User: The target is a Bacillota protein with a regulatory YycH-like domain, or possibly just one domain of it: MVNLILAYSLWGPKGELDPGEPTARSQLVQLRTRLDERGLILPNAVTLPTTPHPMRFLRVEFRPNPTKAPPVDEPSEGAPAASRLRSRYDAAARETVLEPVDGAGGTPVDLSDRLLLRQVAEDFLRANGLFPHDVQLSGIFLRENGAMVEFVPTYDGLPVFSGYLRVYLSPQGVERVAHHWVEPVGFKPGAPKAVRAASEALLRLAGHLEPGDGQVRTIVDVRLGYYSGPSVTVPGAEEISAWETVPVWRITLDNGQVYYVNAFNGELES

The starting design is a 76-residue minibinder: MRRVTVRVEGYTFDLTLSPEDDFTAVVEATAKNDAGQSAKARFPFPEPLDGSDEQASRLYGKAIKRILRALREAAQ

Predicted structure:
């Protein structure tokens, strides 16, 4: 049994669905009832972010080379030694994979300890000069014989889901790092647009899922951030190295499925 | 590895679904039309391949939708 648990929520400014307000609690109960009718569970432990002030499209630039961080003056106690890494680049995925050449890197890890998984991943990245500035933990994903710790770029406190730095772990340590990075470069000019509430995104997802298929799906995380789908190569067209991302609600389910709902228009993104 | 060929909006899509690892399912796709326009993409989705028809249909749909959007934008 694979258990995907995200014990993470993004705290936004106060809004319509602040869980501490009596009116918001009534609306939250109504939301849960409507979701439950479609087999979608929103647990009490998962806090919905409040609706932010109007937002803009965020422009990003592709960064193919893994970041090299400067040495720290006082490295963390117990930090692992750097590993010798080999790299390969997949142009179709625009992804660099880094692998320790002498077997798993860093320190052995207890896959049942989520704080340890995060710390081992961060320590490995820092020891090898791969931990960039302005990042945040996107999630920790568990399997029977492995884990994956994902970091994403951050802009103005919000995740940018179009980039990633994934650290793959086995009980022996870090097996590889996958890097597909974008750097936020500023907002698209123009007036900010109203953002739909997280509750609307959840209802859109519920309407998308097949009703009564016998599968109960549990929401493990709901987060506001920026998103664009993977790149597509069109021969004869100029290769795109900078583009716009849109505000989205990212919804993660316990079965590992992840959905992005466009926060401006409420449509599912691919 | 799974494979499907479908026609959508005048394009013939050739899509494959395979695991990259225990955490990642990958869709590789090409699209071509009779006018010689084409597109190609590799979509590593951060979810494990589970073998179900429902996952395949959903991931293929995501890939097709994204490719069609890129083709429309390139035609601008």
């Amino acid at each position: 049994m694979v258990n995907l648990i995200l014990a993470y929520s993004l705290w936004g400014p106060k809004g319509e669905l602040d869980p501490g307000e009596p009116t918001a609690r009534s609306q939250l109960v109504q939301l849960r009832t409507r979701l439950d009718e479609r087999g979608l569970i929103l647990p009490n432990a998962v806090t919905l972010p409040t609706t932010p002030h109007p937002m803009r499209f965020l422009r990003v630039e592709f960064r193919p080379n893994p970041t090299k961080a400067p040495p720290v003056d006082e490295p963390s106690e117990g930090a692992p030694a750097a590993s010798r890494l080999r790299s390969r680049y997949d142009a179709a995925a625009r992804e660099t994979v880094l692998e320790p050449v002498d077997g798993a890197g860093g320190t052995p890890v207890d896959l049942s300890d989520r704080l340890l998984l995060r710390q081992v991943a961060e320590d490995f990245l820092r020891a090898n000069g791969l931990f960039p500035h302005d990042v945040q933990l996107s999630g920790i994903f568990l399997r029977e014989n492995g884990a994956m710790v994902e970091f994403v770029p951050t802009y103005d406190g919000l995740p940018v889901f179009s980039g990633y730095l994934r650290v793959y772990l086995s009980p022996q340590g870090v097996e590889r790092v996958a890097h597909h990075w974008v750097e936020p470069v500023g907002f698209k000019p123009g007036a900010p647009k109203a953002v739909r509430a997280a509750s609307e995104a959840l209802l859109r997802l519920a309407g998308h899922l097949e009703p009564g298929d016998g599968q109960v799906r549990t929401i493990v995380d709901v987060r506001l951030g920026y998103y664009s789908g993977p790149s597509v190569t069109v021969p004869g067209a100029e290769e795109i190295s900078a583009w716009e991302t849109v505000p989205v609600w990212r919804i993660t389910l316990d079965n590992g499925q992840v959905y992005y709902v466009n926060a401006f228009n409420g449509e599912l993104e691919s | 590895m799974r494979r499907v060929t479908v026609r959508v909006e005048g394009y013939t899509f050739d899509l494959t679904l395979s695991p990259e690892d225990d955490f990642t399912a990958v869709v590789e796709a090409t699209a071509k039309n009779d006018a010689g326009q084409s597109a190609k993409a590799r979509f590593p989705f951060p979810e494990p391949l589970d073998g179900s028809d429902e996952q395949a249909s959903r991931l293929y749909g995501k890939a097709i939708k994204r490719i069609l959007r890129a083709l429309r934008e390139a035609a601008q």

Where do they meet?

Reply: The binder's residues 20–23 lie against target strands bearing Glu95, Phe141, Arg143, Met148, Tyr168 and Arg176. Its fourth strand and its helix meet the target loop from Gly229 to Pro235, and the helix also reaches the target's Gln257 and Ser270. All structures and outcomes here are computed, with none measured experimentally.

User: What does p.Glu20His/p.Thr24Ile do to the binder?

Reply: Predicted binding is much stronger, and this mutant becomes the baseline. Glu20 sits near another negative charge, the target's Glu95, whereas His20 hydrogen-bonds to it. Thr24 only grazes target Tyr168, while Ile24 packs against target Arg166. The binder's Asp21 also gains a hydrogen bond to Tyr168, though its Arg42 loses a salt bridge to target Asp90. Relief of repulsion and better packing could both contribute.

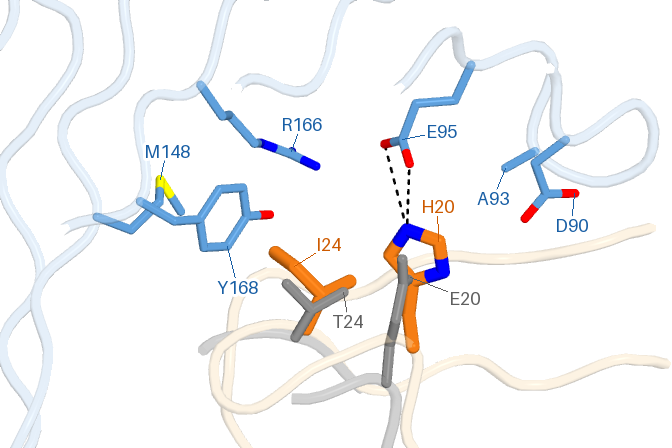
p.Glu20His/p.Thr24Ile near target Glu95, Arg166 and Tyr168, with old side chains gray, new ones orange and target residues blue. Throughout, dashed lines are the polar contacts of just the one model drawn; the text goes by what most predictions agree on, which may be fewer bonds.

User: And p.Arg69Lys, in the helix?

Reply: It ranks about the same, so the baseline stays. Arg69 forms a salt bridge with target Glu269, while the shorter lysine finds no lasting partner. That bridge apparently adds little.

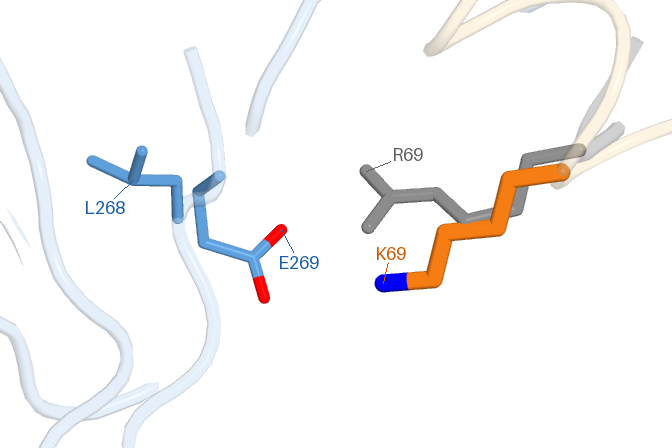
p.Arg69Lys beside target Leu268 and Glu269.

User: What about p.Asp22Glu/p.Lys40Ser?

Reply: The modelled interface improves, and both substitutions are carried forward. Glu22 keeps the loop's backbone hydrogen bond to target Arg143 and, being longer, reaches target Arg176 for a salt bridge. Ser40, like lysine, pairs backbone to backbone with target Thr233. The new bridge is a plausible explanation, but neither change is tested alone.

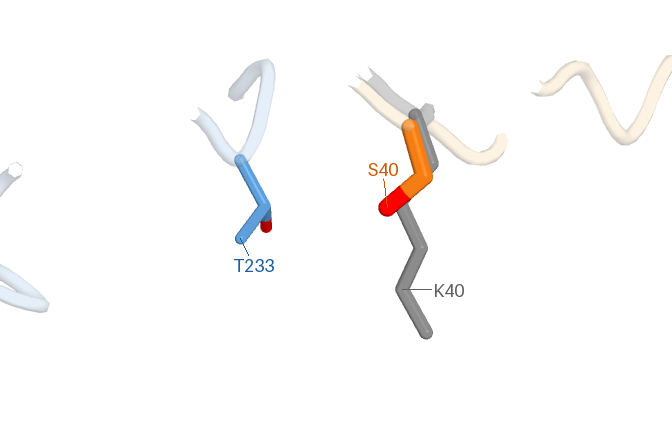
p.Lys40Ser next to target Thr233.

User: What happens with the reversal p.His20Glu?

Reply: This mutant is predicted to bind far more weakly. The hydrogen bond to target Glu95 gives way to two neighbouring carboxylates, which probably repel. As a lone substitution, it shows that position 20 matters in itself, and histidine stays.

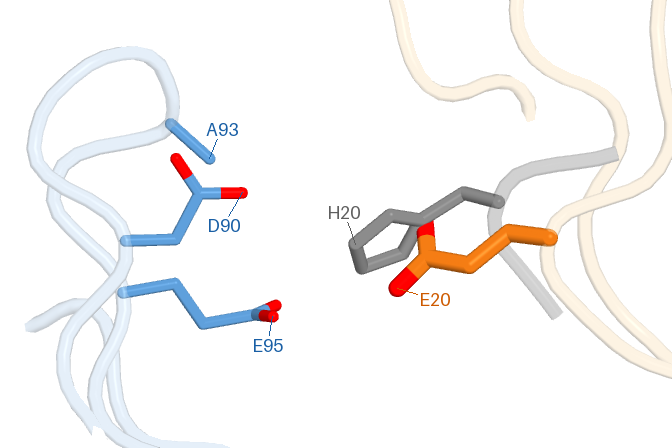
p.His20Glu near target Asp90, Ala93 and Glu95.

User: How does p.Arg66Glu/p.Ala70Leu fare?

Reply: It ranks lower and is dropped. Arg66 hydrogen-bonds to the backbone of target Pro230 and rests on target Val232; glutamate loses both and brings negative charge near target Glu269. Leu70 touches Val232 as alanine does, but the binder's Arg58, Lys62 and Ile67 lose their packing. Repulsion or the extra bulk may be displacing the helix.

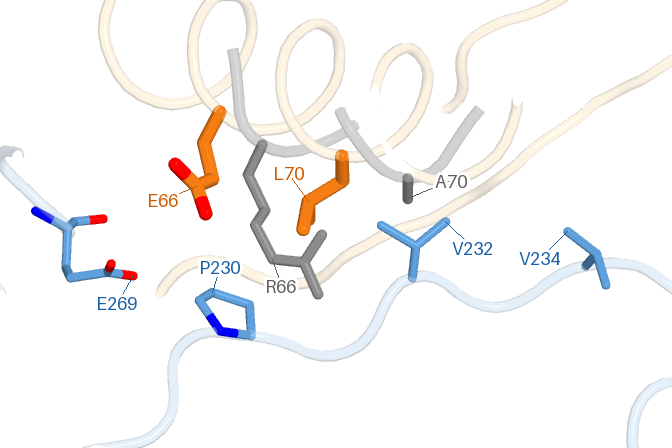
p.Arg66Glu/p.Ala70Leu with target Pro230, Val232, Val234 and Glu269.

User: What about p.Asp21Phe, in the second strand?

Reply: The modelled interface deteriorates sharply, so aspartate stays. Asp21 packs against target Tyr168 and hydrogen-bonds to it. Phenylalanine's side chain cannot make that bond and holds no steady contact, and the binder docks differently. The small polar residue probably helps set the binder's position.

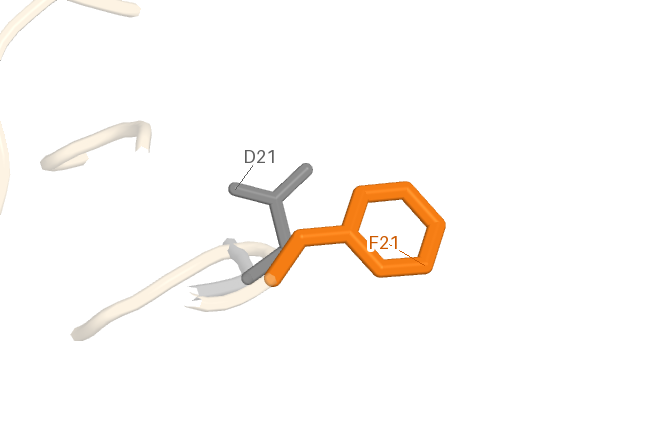
p.Asp21Phe, with the old binder overlaid on the new pose and no target residue near enough to draw.

User: And p.Glu54Pro?

Reply: It is expected to hurt, and is not kept. Neither residue contacts the target consistently, so contacts don't explain this. Position 54 is helical, and proline, lacking a backbone NH, may disturb the helix.

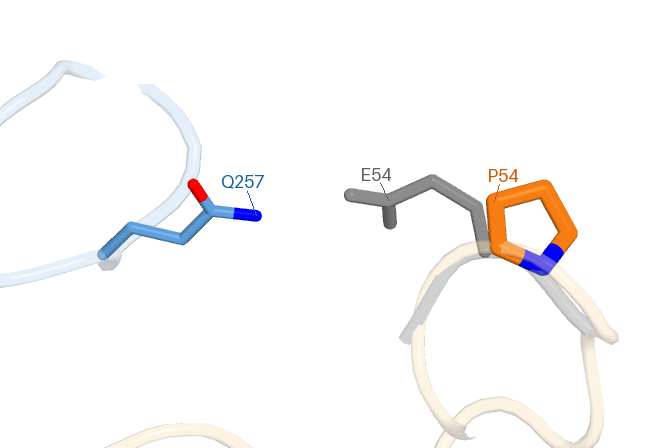
p.Glu54Pro near target Gln257.

User: What does p.Phe23Leu/p.Glu54Lys do?

Reply: It ranks far below the baseline. Phe23, in a binder loop, nestles among the target's Phe141, Leu142, Arg143, Ala147, Met148 and Tyr168, whereas the mutant cannot be placed reliably at all. Leucine may be too small to replace the flat ring, although Lys54 could share the blame.

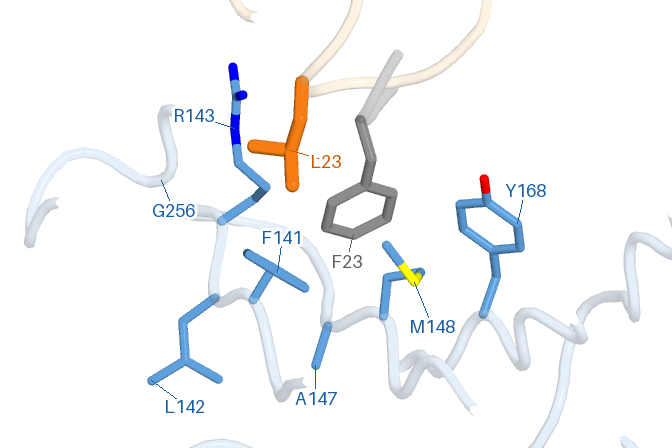
p.Phe23Leu among target Phe141, Leu142, Arg143, Ala147, Met148 and Tyr168.

User: And p.Phe23Asp/p.Ser40Gln?

Reply: Predicted binding is much weaker here. No dependable docking emerges, so the new contacts are unknown. Aspartate would put a short, charged group into the ring's largely nonpolar pocket. Gln40 could in principle keep the backbone pairing with target Thr233, making position 23 the likelier cause.

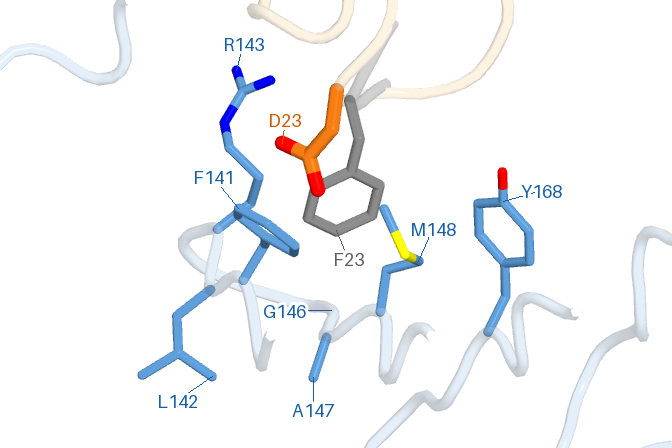
p.Phe23Asp overlaid on the earlier pose, near target Phe141, Arg143, Met148 and Tyr168.

User: What about p.Phe23Glu/p.Ser40Ala?

Reply: This also ranks far lower, leaving the baseline unchanged. Its placement is again uncertain, and the longer acid apparently cannot stand in for the ring, even with target Arg143 nearby. Each Phe23 mutant carries a second substitution, but their shared result points to losing phenylalanine.

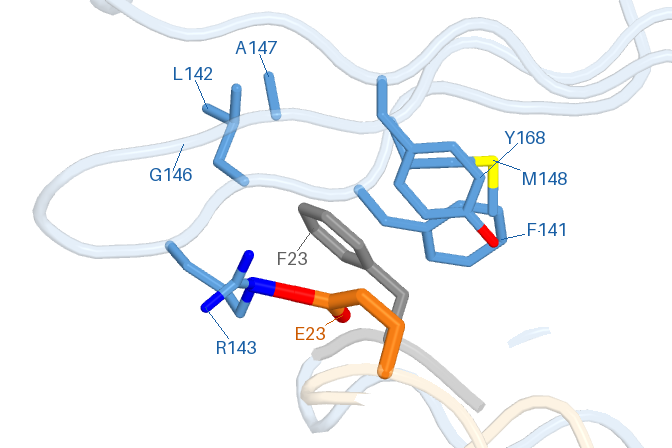
p.Phe23Glu with target Phe141, Arg143, Met148 and Tyr168.

User: How does p.Pro46Leu do?

Reply: It is predicted to bind more tightly and becomes the baseline. In this binder loop, proline touches target Val258, whereas leucine packs against target Phe141. The larger hydrophobic side chain probably extends the nonpolar patch around the binder's Phe23.

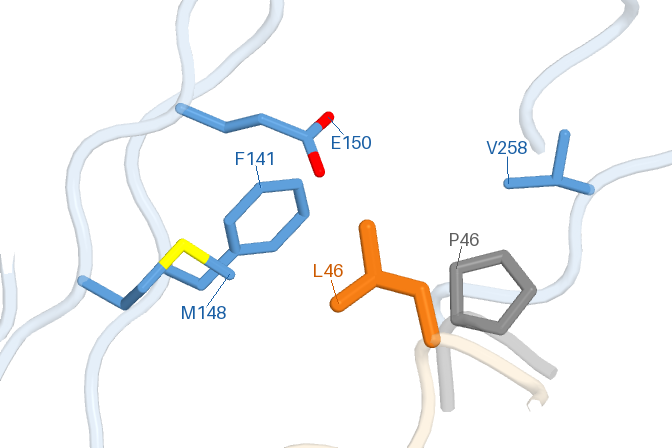
p.Pro46Leu with target Phe141, Met148, Glu150 and Val258.

User: And p.Arg58Leu/p.Arg66Lys?

Reply: The pair is expected to hurt and is set aside. Leu58 loses arginine's packing against target Gln257. Lys66 only brushes the target's Pro230 and Val232, without arginine's hydrogen bond. The binder's Glu47 gains a hydrogen bond to Gln257, evidently without making up the difference. Either substitution could be responsible.

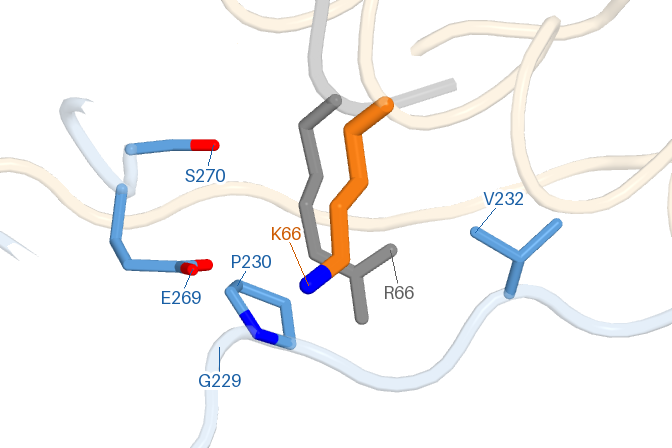
p.Arg66Lys near target Gly229, Pro230, Val232, Glu269 and Ser270.

User: What about p.His20Glu/p.Ser38Val?

Reply: Predicted binding is weaker, so neither is kept. Glu20 again trades a hydrogen bond for a like charge beside target Glu95. Position 38 just skims the target's Thr233 to Pro235 with either side chain. Given its effect alone, Glu20 is the probable cause.

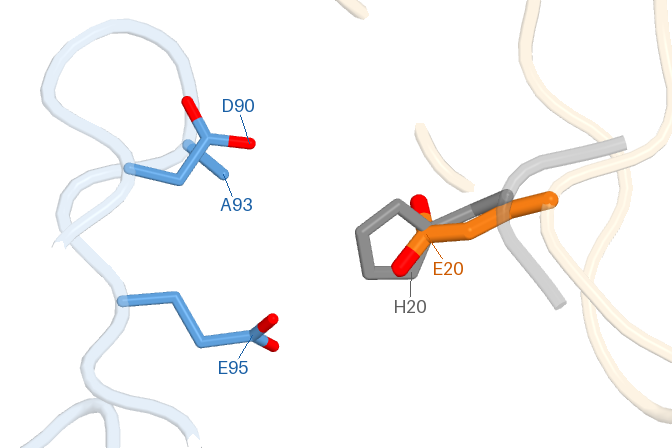
p.His20Glu beside target Asp90, Ala93 and Glu95.

User: What does p.Ala41Val/p.Arg58Gly do?

Reply: Predicted binding is essentially unchanged, and the baseline stands. Val41 keeps alanine's contact with target Val232 and adds target Pro230, while Gly58 loses target Gln257. The binder's Ser40 and Phe43 also gain contacts. Gains may offset the loss, or Arg58 may simply matter little.

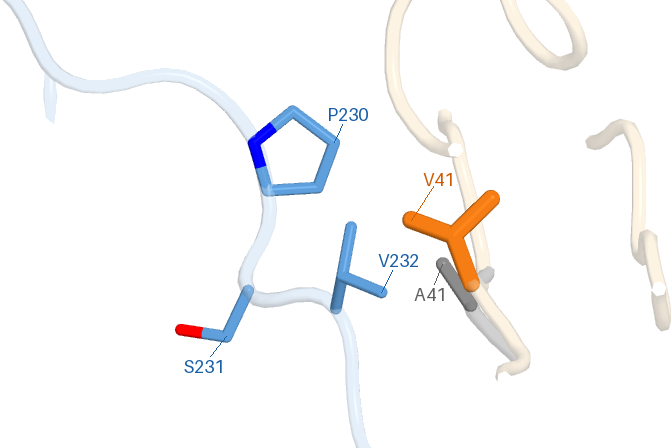
p.Ala41Val against target Pro230, Ser231 and Val232.

User: And p.Glu22Val/p.Arg58Lys?

Reply: The modelled interface deteriorates, so the baseline is retained. Val22 loses both the salt bridge to target Arg176 and the backbone hydrogen bond to target Arg143. Lys58 makes only glancing contact with target Gln257. Since glycine at 58 is tolerated in another pairing, losing Glu22 seems the likelier cause.

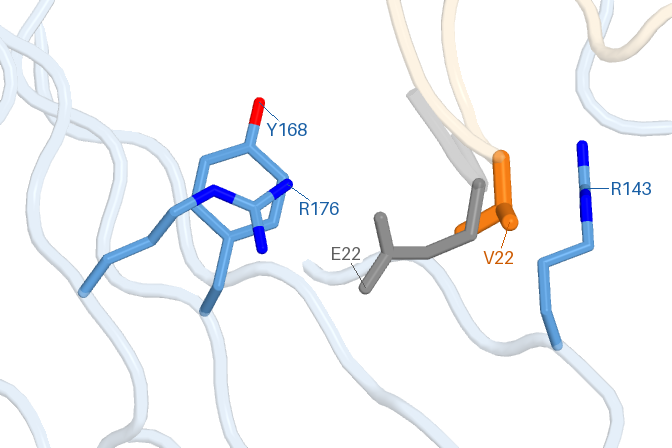
p.Glu22Val near target Arg143, Tyr168 and Arg176.

User: What about p.Leu46Val/p.Arg66Ile?

Reply: It ranks roughly level with the baseline and is not adopted. Val46 still packs against target Phe141. Ile66 loses the hydrogen bond to target Pro230, and the binder's Ile67 comes off target Val232. Arg66 therefore seems replaceable in this context, and its lost bond alone is unlikely to explain the earlier mutants at 66.

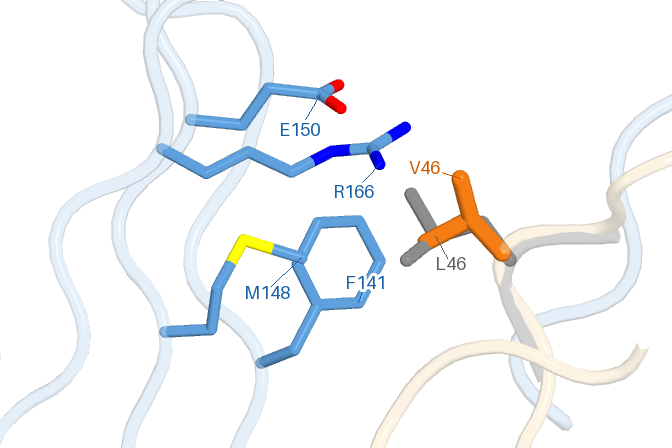
p.Leu46Val with target Phe141, Met148, Glu150 and Arg166.

User: Which design is best overall?

Reply: The one carrying p.Glu20His/p.Asp22Glu/p.Thr24Ile/p.Lys40Ser/p.Pro46Leu. It ranks far above the start, and its interface is predicted with confidence.

Its sequence is: MRRVTVRVEGYTFDLTLSPHDEFIAVVEATAKNDAGQSASARFPFLEPLDGSDEQASRLYGKAIKRILRALREAAQ

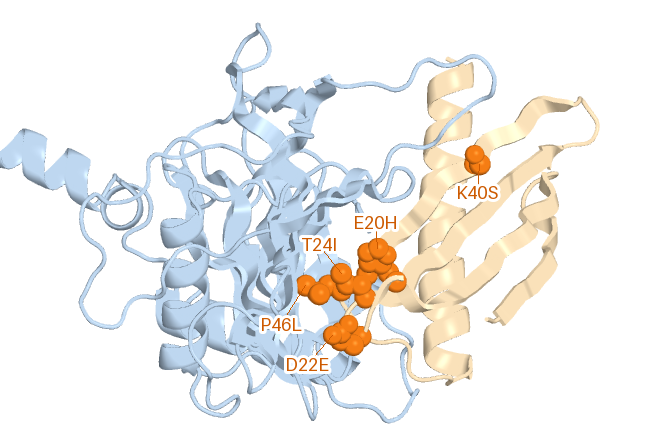
The whole final complex, with the target pale blue, the binder pale orange and side chains that differ from the start as orange spheres.

User: What does this target want from a binder?

Reply: The predictions put most weight on binder positions 20–23. They favor a hydrogen-bonding histidine at 20 facing target Glu95, aspartate at 21 for target Tyr168, and glutamate at 22 reaching target Arg176. At 23 they favor phenylalanine in the pocket around target Phe141 and Met148, supported by leucine, or perhaps valine, at 46. Ile24 fits against target Arg166, though its own contribution is untested.

Along the target's Pro230–Thr233 loop, the favored design pairs its backbone at 40 and packs small or hydrophobic side chains at 41, 67 and 70 against Val232. The binder's arginines at 58, 66 and 69 appear more negotiable.

The predictions argue against an acid at 20, a bulky ring at 21 and proline at 54. From paired substitutions, they also discourage leucine or acids at 23, valine at 22, glutamate at 66 with leucine at 70, and leucine at 58 with lysine at 66.